# Shaping a minibinder against a Replication-relaxation protein

A tryptophan on a helix is the landmark of this site on the Replication-relaxation protein from Mycobacteriales. Nonpolar side chains lie near it, and several arginines border the surface that a 74-residue minibinder is modelled to cover. Every structure and every effect on binding described here is computed, not measured.

Target sequence: MSARSRTGVGGLSERDVELLRLLSVLRLLNGGQLQRLLVSDGSPATRARRARSVLQRLYIRGLVGRLDRRVGGIRAGSDGFVYRLTSRGFTALAQIDGSPRRRVASEPGERFVAHVLAVSELYVGLVETTRDANETSLRLVSFDAEPACWRRYPAAHGGTSTIRPDAFVQTGDGERGYVHFIECDMATESLTTIRAKCRSYVSYWRSGSEQRRIGTFPRVLWVVPNTARAERIAGVIRHLPVEVRPLFAVTTAENSIGLLLGQSNEAPTLKGGES

Starting binder sequence: MLRVEVEGQTLELRRKPDHYSVKQELDDEPEHLGEGRTVAAETDEGEFWVFYSFFRDDDGDVFAVAQAFPRERE

Here is the predicted structure of the unmutated complex.
């Protein structure tokens, strides 16, 4: 036996590695989200059983961990435990394909868990809508979550500034490509905080850094839980200088997948966001 | 196709669902690089806010990146 067998990477199936990669990118996923991502065929009972088998195996090997049931998603849903990579999980994935080693987050709070799971849900919805390439021209080209979606840039007044989107998403519909920065709003931040974030995106846009990097500037999409919150954020956008309002759009979580894929609200207004 | 003149450059923007955009290599170097700018433009297709910047890539080629959104303010 080689020394590689003692590092915990031996005997991992292709599905095991896929689960590790998902958690590396998204940081947190609940059992239902993992089932929807990993297993798309078979009866509902068979799919659930296969997903539990992968999760059990990786949990027993110490490659994934579970958050306490009273943290976050347990009260909000019925989708089982919330999972994350352990330090051993990150090490195993790095050995398999060179993925970056990342620090394991310590004790997450309930709001942090809910927020990360909302970002993960966006990813899951995009995957479910785009994965049958023989049946649709819609595509998920890339999805960067935190911290890969963060951007540093030289500020106009000197120093270095950072924007911290929740995600950076590239999609397509077979004819056109779409690029978005995502702000998942859980209706917990003040409107003053929302306004400051919008100003940071305007500052980043003015720097030219993203345009040089990718040849365009992503639309900034606020994804919110309901229409009442959407109206409040639209109000913040309306108080920005009129010439920068088109950088922003607002949608509900329910409508977000269609909008990201160019399938709904082809010309949303600033009340619902313009893109 | 939307044609826009900014800082002496003619840009040909491609249609998207609710705006126009382009990344276009330039033959003539613009006077300013790096900064994102916004101007109001009147075109045969209507009035637009045009977001643009000029930059030099790692190979030394100069590009414009531009997005044009319908201008609907009274």
């Amino acid at each position: 036996m080689s020394a590689r067998s003692r590092t915990g990477v031996g005997g991992l199936s292709e599905r095991d590695v896929e689960l590790l990669r998902l958690l590396s990118v998204l940081r947190l996923l609940n059992g239902g989200q993992l089932q929807r991502l990993l297993v798309s065929d078979g009866s509902p009972a068979t799919r659930a059983r296969r997903a539990r088998s992968v999760l059990q195996r990786l949990y027993i090997r110490g490659l994934v961990g579970r958050l306490d049931r009273r943290v976050g998603g347990i009260r909000a849903g019925s989708d089982g435990f919330v999972y994350r990579l352990t330090s051993r999980g990150f090490t195993a994935l790095a050995q398999i394909d060179g993925s970056p080693r990342r620090r394991v987050a310590s004790e997450p709070g309930e709001r942090f868990v809910a927020h990360v799971l909302a970002v993960s849900e966006l990813y899951v919805g995009l995957v479910e809508t785009t994965r049958d390439a023989n049946e649709t021209s819609l595509r998920l080209v890339s999805f960067d979550a935190e911290p890969a979606c963060w951007r540093r840039y030289p500020a106009a007044h000197g120093g270095t500034s950072t924007i911290r989107p929740d995600a950076f998403v590239q999609t397509g519909d077979g004819e056109r490509g779409y690029v978005h920065f995502i702000e998942c709003d859980m209706a917990t931040e003040s409107l003053t905080t929302i306004r400051a974030k919008c100003r940071s995106y305007v500052s980043y846009w003015r720097s030219g850094s993203e345009q040089r990097r990718i040849g365009t500037f992503p639309r900034v999409l606020w994804v919110v839980p309901n229409t009442a919150r959407a109206e409040r954020i639209a109000g913040v956008i309306r108080h920005l200088p009129v010439e920068v309002r088109p950088l922003f759009a607002v949608t509900t979580a329910e409508n977000s997948i269609g909008l990201l894929l160019g399938q709904s609200n082809e010309a949303p207004t600033l009340k619902g966001g313009e893109s | 196709m939307l044609r826009v003149e900014v800082e002496g450059q003619t840009l040909e923007l491609r249609r998207k669902p609710d705006h126009y955009s382009v990344k276009q290599e330039l033959d003539d170097e613009p006077e300013h690089l790096g900064e994102g700018r916004t101007v109001a433009a009147e075109t045969d297709e209507g009035e637009f806010w045009v977001f643009y910047s000029f930059f030099r890539d790692d190979d030394g080629d100069v590009f414009a990146v531009a997005q044009a959104f319908p201008r609907e303010r009274e």

The tryptophan is the target's Trp205. All mutations are in the binder, and every residue numbered above 74 belongs to the target. Each round alters the working design, meaning the best design so far, and is judged against it.

## The strands and the loop facing Arg219

In round 1, p.Thr38Ala with p.Phe69Tyr appears detrimental to predicted binding. In the starting binder, Thr38 on strand 4 rests against the target's Glu243, while Phe69 on strand 6 lies against Arg219 and Pro246. One mutation trims a side chain and the other adds a hydroxyl to a ring. The variant cannot be placed reliably on the target, so its contacts are unknown, and it is set aside.

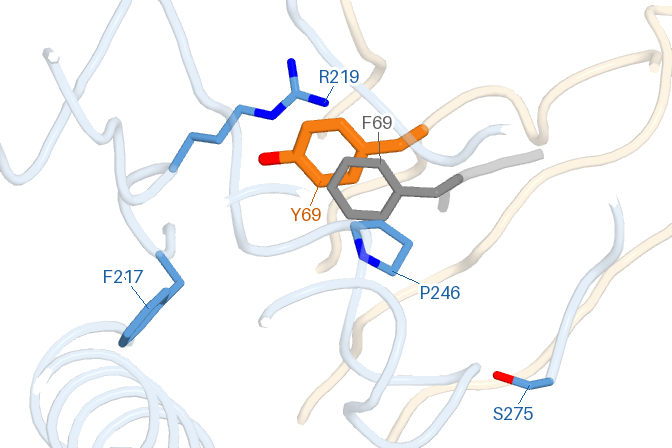
The p.Phe69Tyr site near Phe217, Arg219 and Pro246, with the old side chain in gray, the new one in orange and target residues in blue. Dashes in these pictures mark polar contacts in a single prediction; only those that persist from model to model count as bonds in the text.

What p.Lys23Gln and p.Phe69Tyr produce in round 2 is weaker predicted binding. The binder's Lys23, on strand 3, only grazes the target's Gly215, and again the variant has no dependable placement. Tyr69 is common to both losses, which suggests that its hydroxyl is unwelcome, although neither round tests it alone.

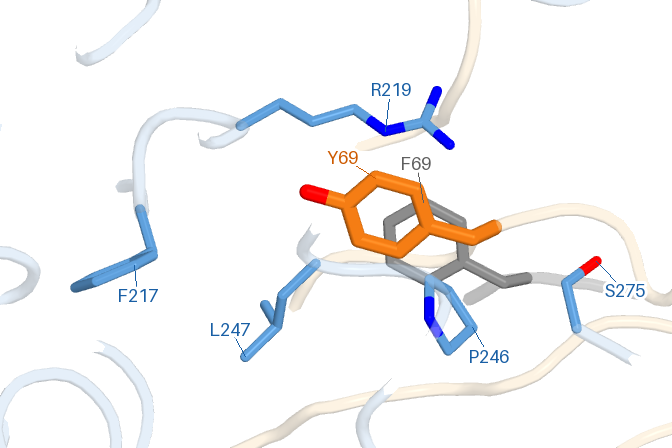
The p.Phe69Tyr site with target residues Arg219, Pro246 and Leu247.

With p.Asp18Tyr and p.Phe51Tyr in place in round 3, modelled binding stays about level. Loop residue 18 gives up a salt bridge to the target's Arg219 and instead lays a ring against Arg219 and Lys271. On strand 5, Tyr51 keeps the phenylalanine's contacts with Trp205, Glu243, Val244, Pro246 and Leu247, and adds hydrogen bonds to the backbone of Glu243 and Val244. A gain may offset a loss, or both mutations may be neutral. Neither is kept.

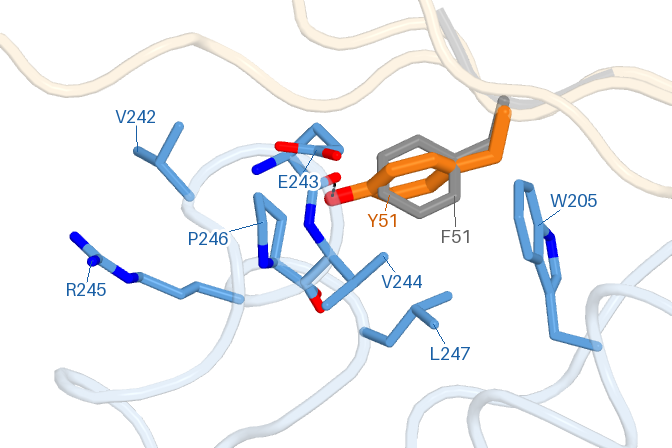
The p.Phe51Tyr site with the target's Trp205 and the stretch from Val242 to Leu247.

The computed reading of p.Lys23Arg with p.Val65Trp, in round 4, is a probable loss in affinity. Val65, on binder strand 6, sits against the target's Gln211, Gly215 and Thr216. Arginine preserves the charge at position 23, whereas tryptophan is far bulkier than valine. Crowding is therefore plausible, but there is no trustworthy model of the complex to confirm it.

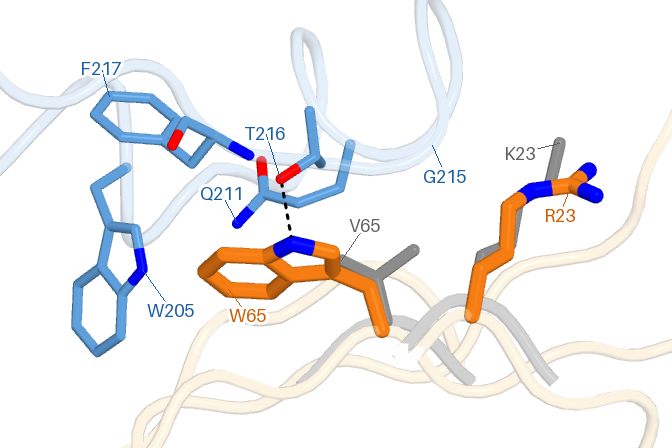
The p.Val65Trp and p.Lys23Arg sites near target residues Gln211, Gly215 and Thr216.

In round 5, p.Lys16Gln with p.Asp18Leu appears harmful to modelled binding. The binder's Lys16, on strand 2, originally touches the target's Arg176, and Asp18 pairs with Arg219. Leucine has no charge to offer an arginine, which may explain the decline, though how this variant sits remains uncertain.

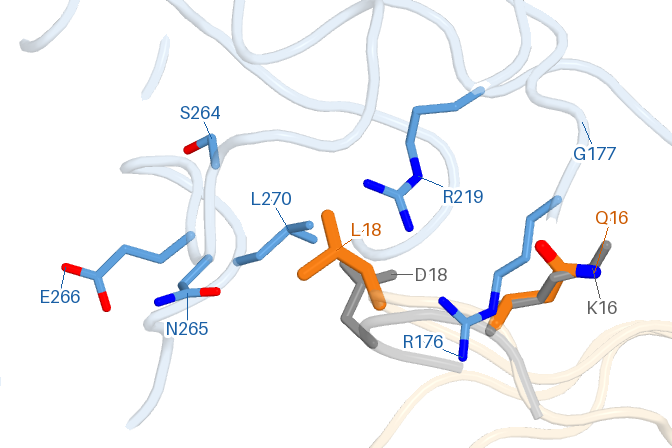
The p.Asp18Leu and p.Lys16Gln sites with target residues Arg176, Gly177 and Arg219.

Round 6 brings p.Arg37Met and p.Phe69Met, and what they produce is much weaker predicted binding. Arg37, on binder strand 4, only brushes Trp205. At position 69, a flexible chain replaces the flat ring that met Arg219 and Pro246. Aromatic faces often stack well on proline, so the missing ring is a reasonable suspect, but the variant's placement is too doubtful to separate the two effects. The starting sequence remains the working design.

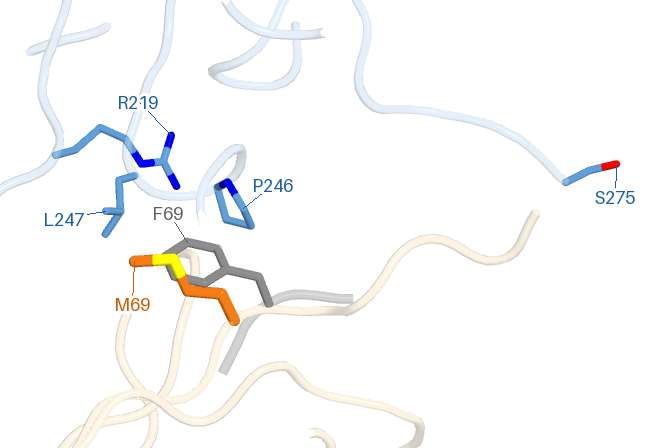
The p.Phe69Met site beside target residues Arg219, Pro246 and Leu247.

## The sheet opposite Gln211, Glu243 and Pro246

With p.Ser53Thr in place in round 7, predicted binding rises. Ser53, on binder strand 5, hardly reaches Gln211 on the target helix, whereas Thr53 both hydrogen-bonds to it and nestles against it. Threonine keeps the hydroxyl and adds a methyl group, and its branched shape suits a strand, so it probably holds the hydroxyl in position while filling a little space. Thr53 enters the working design.

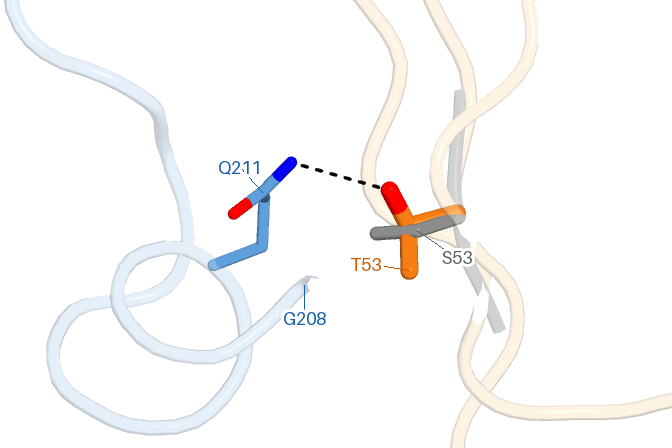
The p.Ser53Thr site with target residues Gly208 and Gln211.

For p.Thr38Ala, alone in round 8, the prediction reads as a large loss in affinity. Ala38 still touches the target's Glu243 and now also meets Trp205, but the binder shifts on the target. Threonine may help set the position of the sheet, a role for which alanine is too small. An added contact need not mean a better interface, and Thr38 stays.

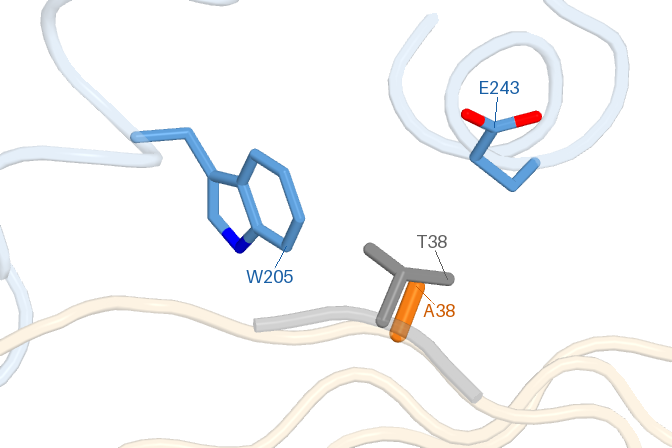
The p.Thr38Ala site with target residues Trp205 and Glu243.

In round 9, p.Lys23Gln with p.Phe69His appears severely detrimental to predicted binding. In the working design, Lys23 skims the target's Gly215 and Phe69 leans on Pro246, but the variant yields no credible arrangement. Histidine is smaller and more polar than phenylalanine, so a ring alone may not suffice here. A cost from Gln23, also present in round 2, cannot be excluded.

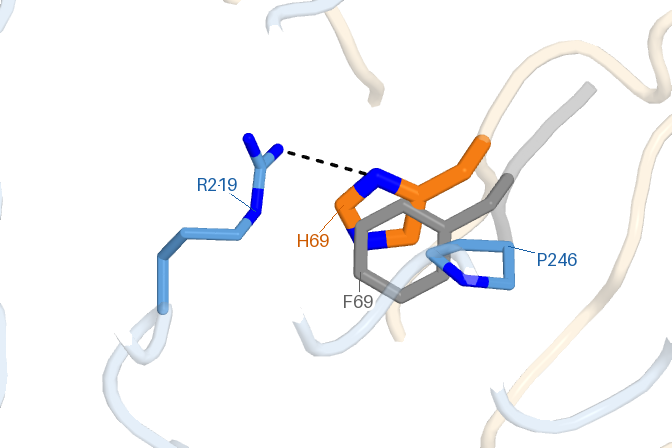
The p.Phe69His site with target residues Arg219 and Pro246.

## The loops and the surface around Trp205

What p.Lys16Asn and p.Gly36Ala produce in round 10 is much tighter predicted binding. Loop residue 36 keeps its backbone hydrogen bond to the backbone of the target's Arg206, and as alanine it also presses against Trp205 and Arg206. Position 16 exchanges a hydrogen bond to the Gly177 backbone, present in the working design, for contact with Arg176. Elsewhere, the binder's Asp58 regains its starting salt bridge with Arg212, and Pro17 leaves Arg176.

A methyl group that adds nonpolar contact and restrains a flexible loop is an attractive explanation, but the credit belongs to the pair. Both mutations are carried forward.

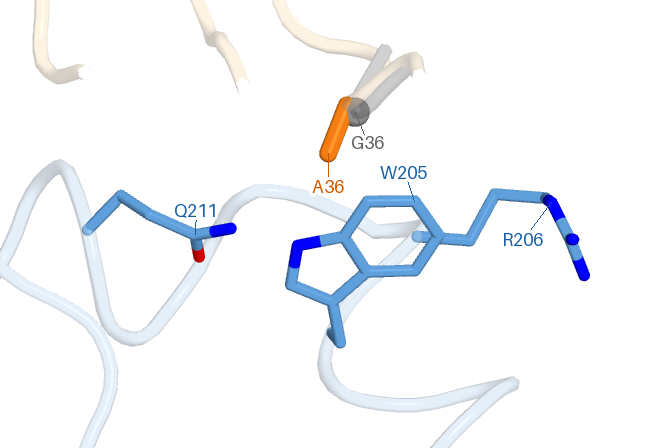
The p.Gly36Ala site with target residues Trp205, Arg206 and Gln211.

With p.Gly34Trp in place in round 11, computed binding falls sharply. The binder's Gly34 makes only glancing contact with Arg206, Ser207 and Gly208, and tryptophan merely extends that light touch to Arg212. These contacts do not explain the loss. The loop may need a backbone conformation that glycine adopts more easily, and Gly34 is retained.

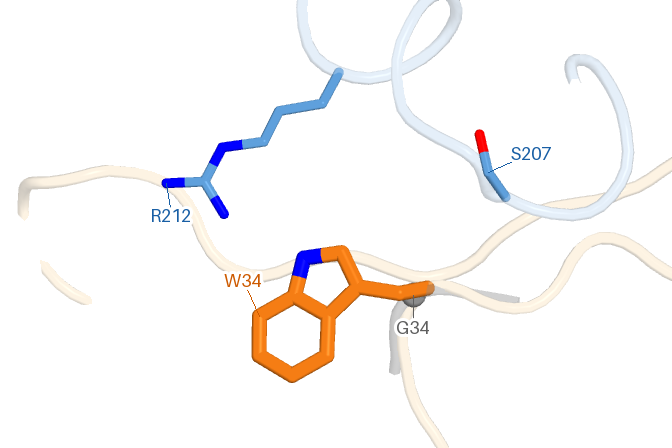
The p.Gly34Trp site with target residues Ser207 and Arg212.

The computed verdict on p.Pro17Gly with p.Phe51Leu, in round 12, is a probable gain in affinity. Leu51 keeps the target's Trp205 and Leu247 as partners but releases Glu243, Val244 and Pro246. Loop residue 17 loses its contact with Tyr178 and scarcely reaches Arg176. Meanwhile the binder's Thr38 gains Trp205, and Phe69 parts from Arg219.

The contacts alone do not account for the gain. A smaller hydrophobic side chain or a more flexible loop may let the sheet settle more comfortably. Both mutations join the working design.

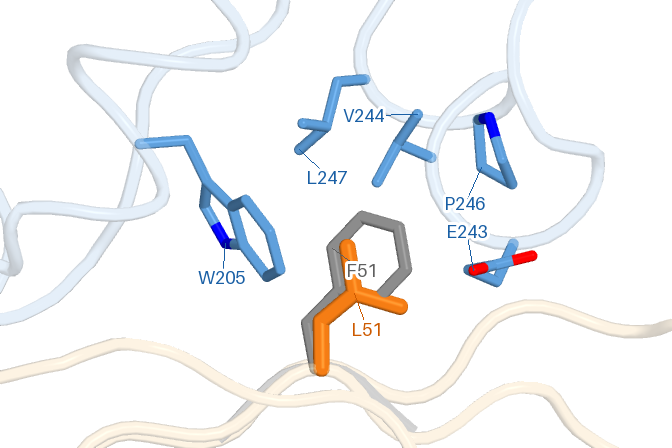
The p.Phe51Leu site with target residues Trp205, Glu243, Pro246 and Leu247.

## The arginine border

In round 13, p.Asp18Leu with p.Glu35Asp appears unfavorable for predicted binding. Leu18 forfeits the salt bridge to the target's Arg219 and only brushes Glu266. In the other loop, shortening Glu35 to aspartate keeps the charge but loses most of the contact with Arg206. Phe69 recovers its contact with Arg219, without rescuing the design. As in round 5, the result is consistent with a useful charge at position 18, though it does not isolate one.

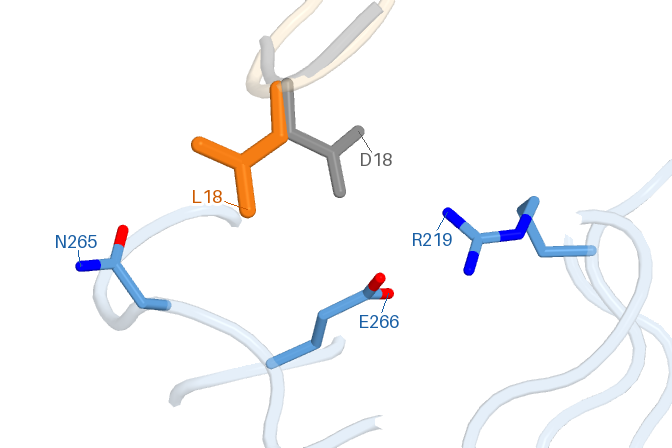
The p.Asp18Leu site with target residues Arg219, Asn265 and Glu266.

What p.Glu35Tyr and p.Phe55Ile yield in round 14 is essentially unaltered modelled binding. Tyr35 covers the target's Ser207 as well as Arg206, and Ile55, on strand 5, meets Arg212 as phenylalanine did. However, the Thr53 hydrogen bond to Gln211 disappears, and Arg212 loses both its hydrogen bond to the binder's Arg56 backbone and its salt bridge to Asp58. Broader packing may compensate for these polar losses. The working design is unchanged.

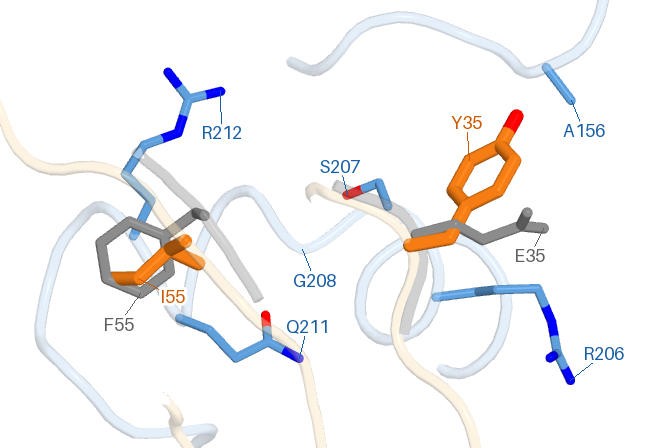
The p.Phe55Ile and p.Glu35Tyr sites with target residues Arg206, Ser207, Gln211 and Arg212.

With p.Phe55Tyr and p.Phe69Ile in place in round 15, predicted binding drops steeply. Each position keeps its target partner, Arg212 and Pro246 respectively, and the binder's Trp49 also reaches Pro246. Yet Thr38 loses Trp205, and Thr53 loses its hydrogen bond to Gln211. These distant changes suggest a poorer fit across the sheet, to which either mutation could contribute.

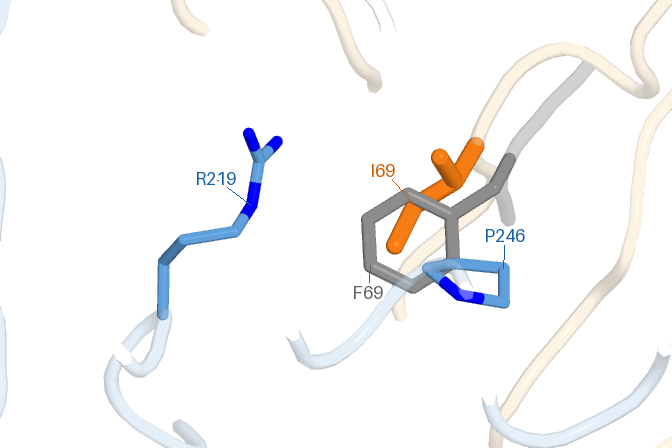
The p.Phe69Ile site with target residues Arg219 and Pro246.

For p.Ala36Tyr with p.Glu74Phe, in round 16, the expectation is a large loss in affinity. The binder's terminal Glu74 has no lasting contact with the target, whereas Ala36 lies directly against Trp205 and Arg206. A tyrosine there could force the hydrogen-bonded backbones apart. This remains an inference, because the variant has no reliable bound model and Phe74 may carry its own cost.

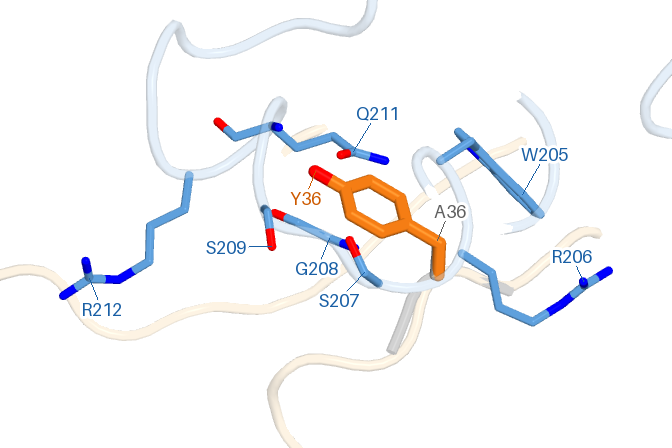
The p.Ala36Tyr variant laid onto the earlier design's pose, with target residues Trp205, Arg206 and Gln211.

In round 17, p.Ala36Met with p.Phe55Asp appears highly damaging to predicted binding, and the binder's placement is unresolved. Methionine again lengthens the side chain beside the target's Trp205 and Arg206. Aspartate could in principle pair with Arg212, but it removes the ring that lay against that arginine and is generally a poor fit for a strand. Either mutation, or both, may be responsible.

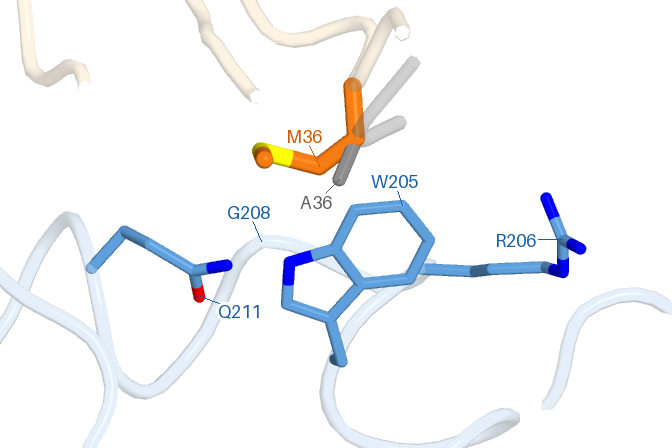
The p.Ala36Met site with target residues Trp205, Arg206, Gly208 and Gln211.

## The whole interface

The best design is the working design from round 12, which carries p.Lys16Asn, p.Pro17Gly, p.Gly36Ala, p.Phe51Leu and p.Ser53Thr. Its predicted binding is far better than that of the start, and its interface is modelled with confidence.

Final binder sequence: MLRVEVEGQTLELRRNGDHYSVKQELDDEPEHLGEARTVAAETDEGEFWVLYTFFRDDDGDVFAVAQAFPRERE

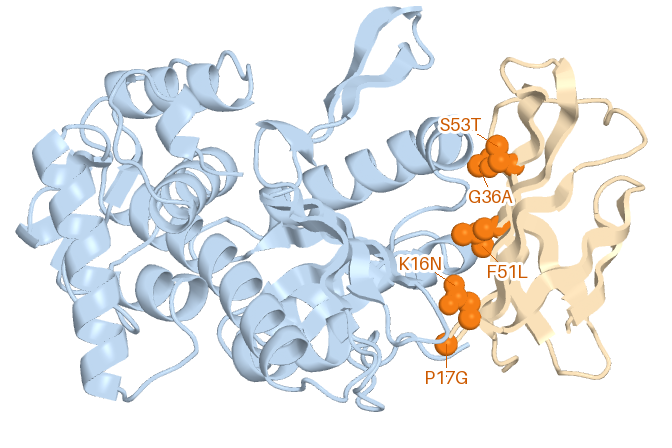
The final complex, with the target in pale blue, the binder in pale orange and side chains that differ from the start as orange spheres.

The predictions favor compact binder side chains around the target's Trp205 helix. Ala36 meets Trp205 while its backbone bonds to Arg206, Thr38 spans Trp205 and Glu243, Leu51 touches Trp205 and Leu247, and Thr53 hydrogen-bonds to Gln211. Single mutations support the two threonines and the nearby Gly34. Ala36 is supported only together with Asn16, and Leu51 only together with Gly17.

Around this center, the favored design places aromatic rings at Trp49 against Val242 and Glu243, at Phe55 against Arg212, and at Phe69 against Pro246. The small Val65 fits by Gln211 and Gly215, while Gln67 hydrogen-bonds to Thr216 and the Phe217 backbone. Acidic side chains meet the target's arginines: Asp18 pairs with Arg219, Asp58 pairs with Arg212, and Glu35 lies along Arg206.

The predictions argue directly against tryptophan at binder position 34 and alanine at 38. On the less certain evidence of paired mutations, they also disfavor bulky residues at 36 and 65, leucine at 18, aspartate at 55, and every replacement tried for Phe69.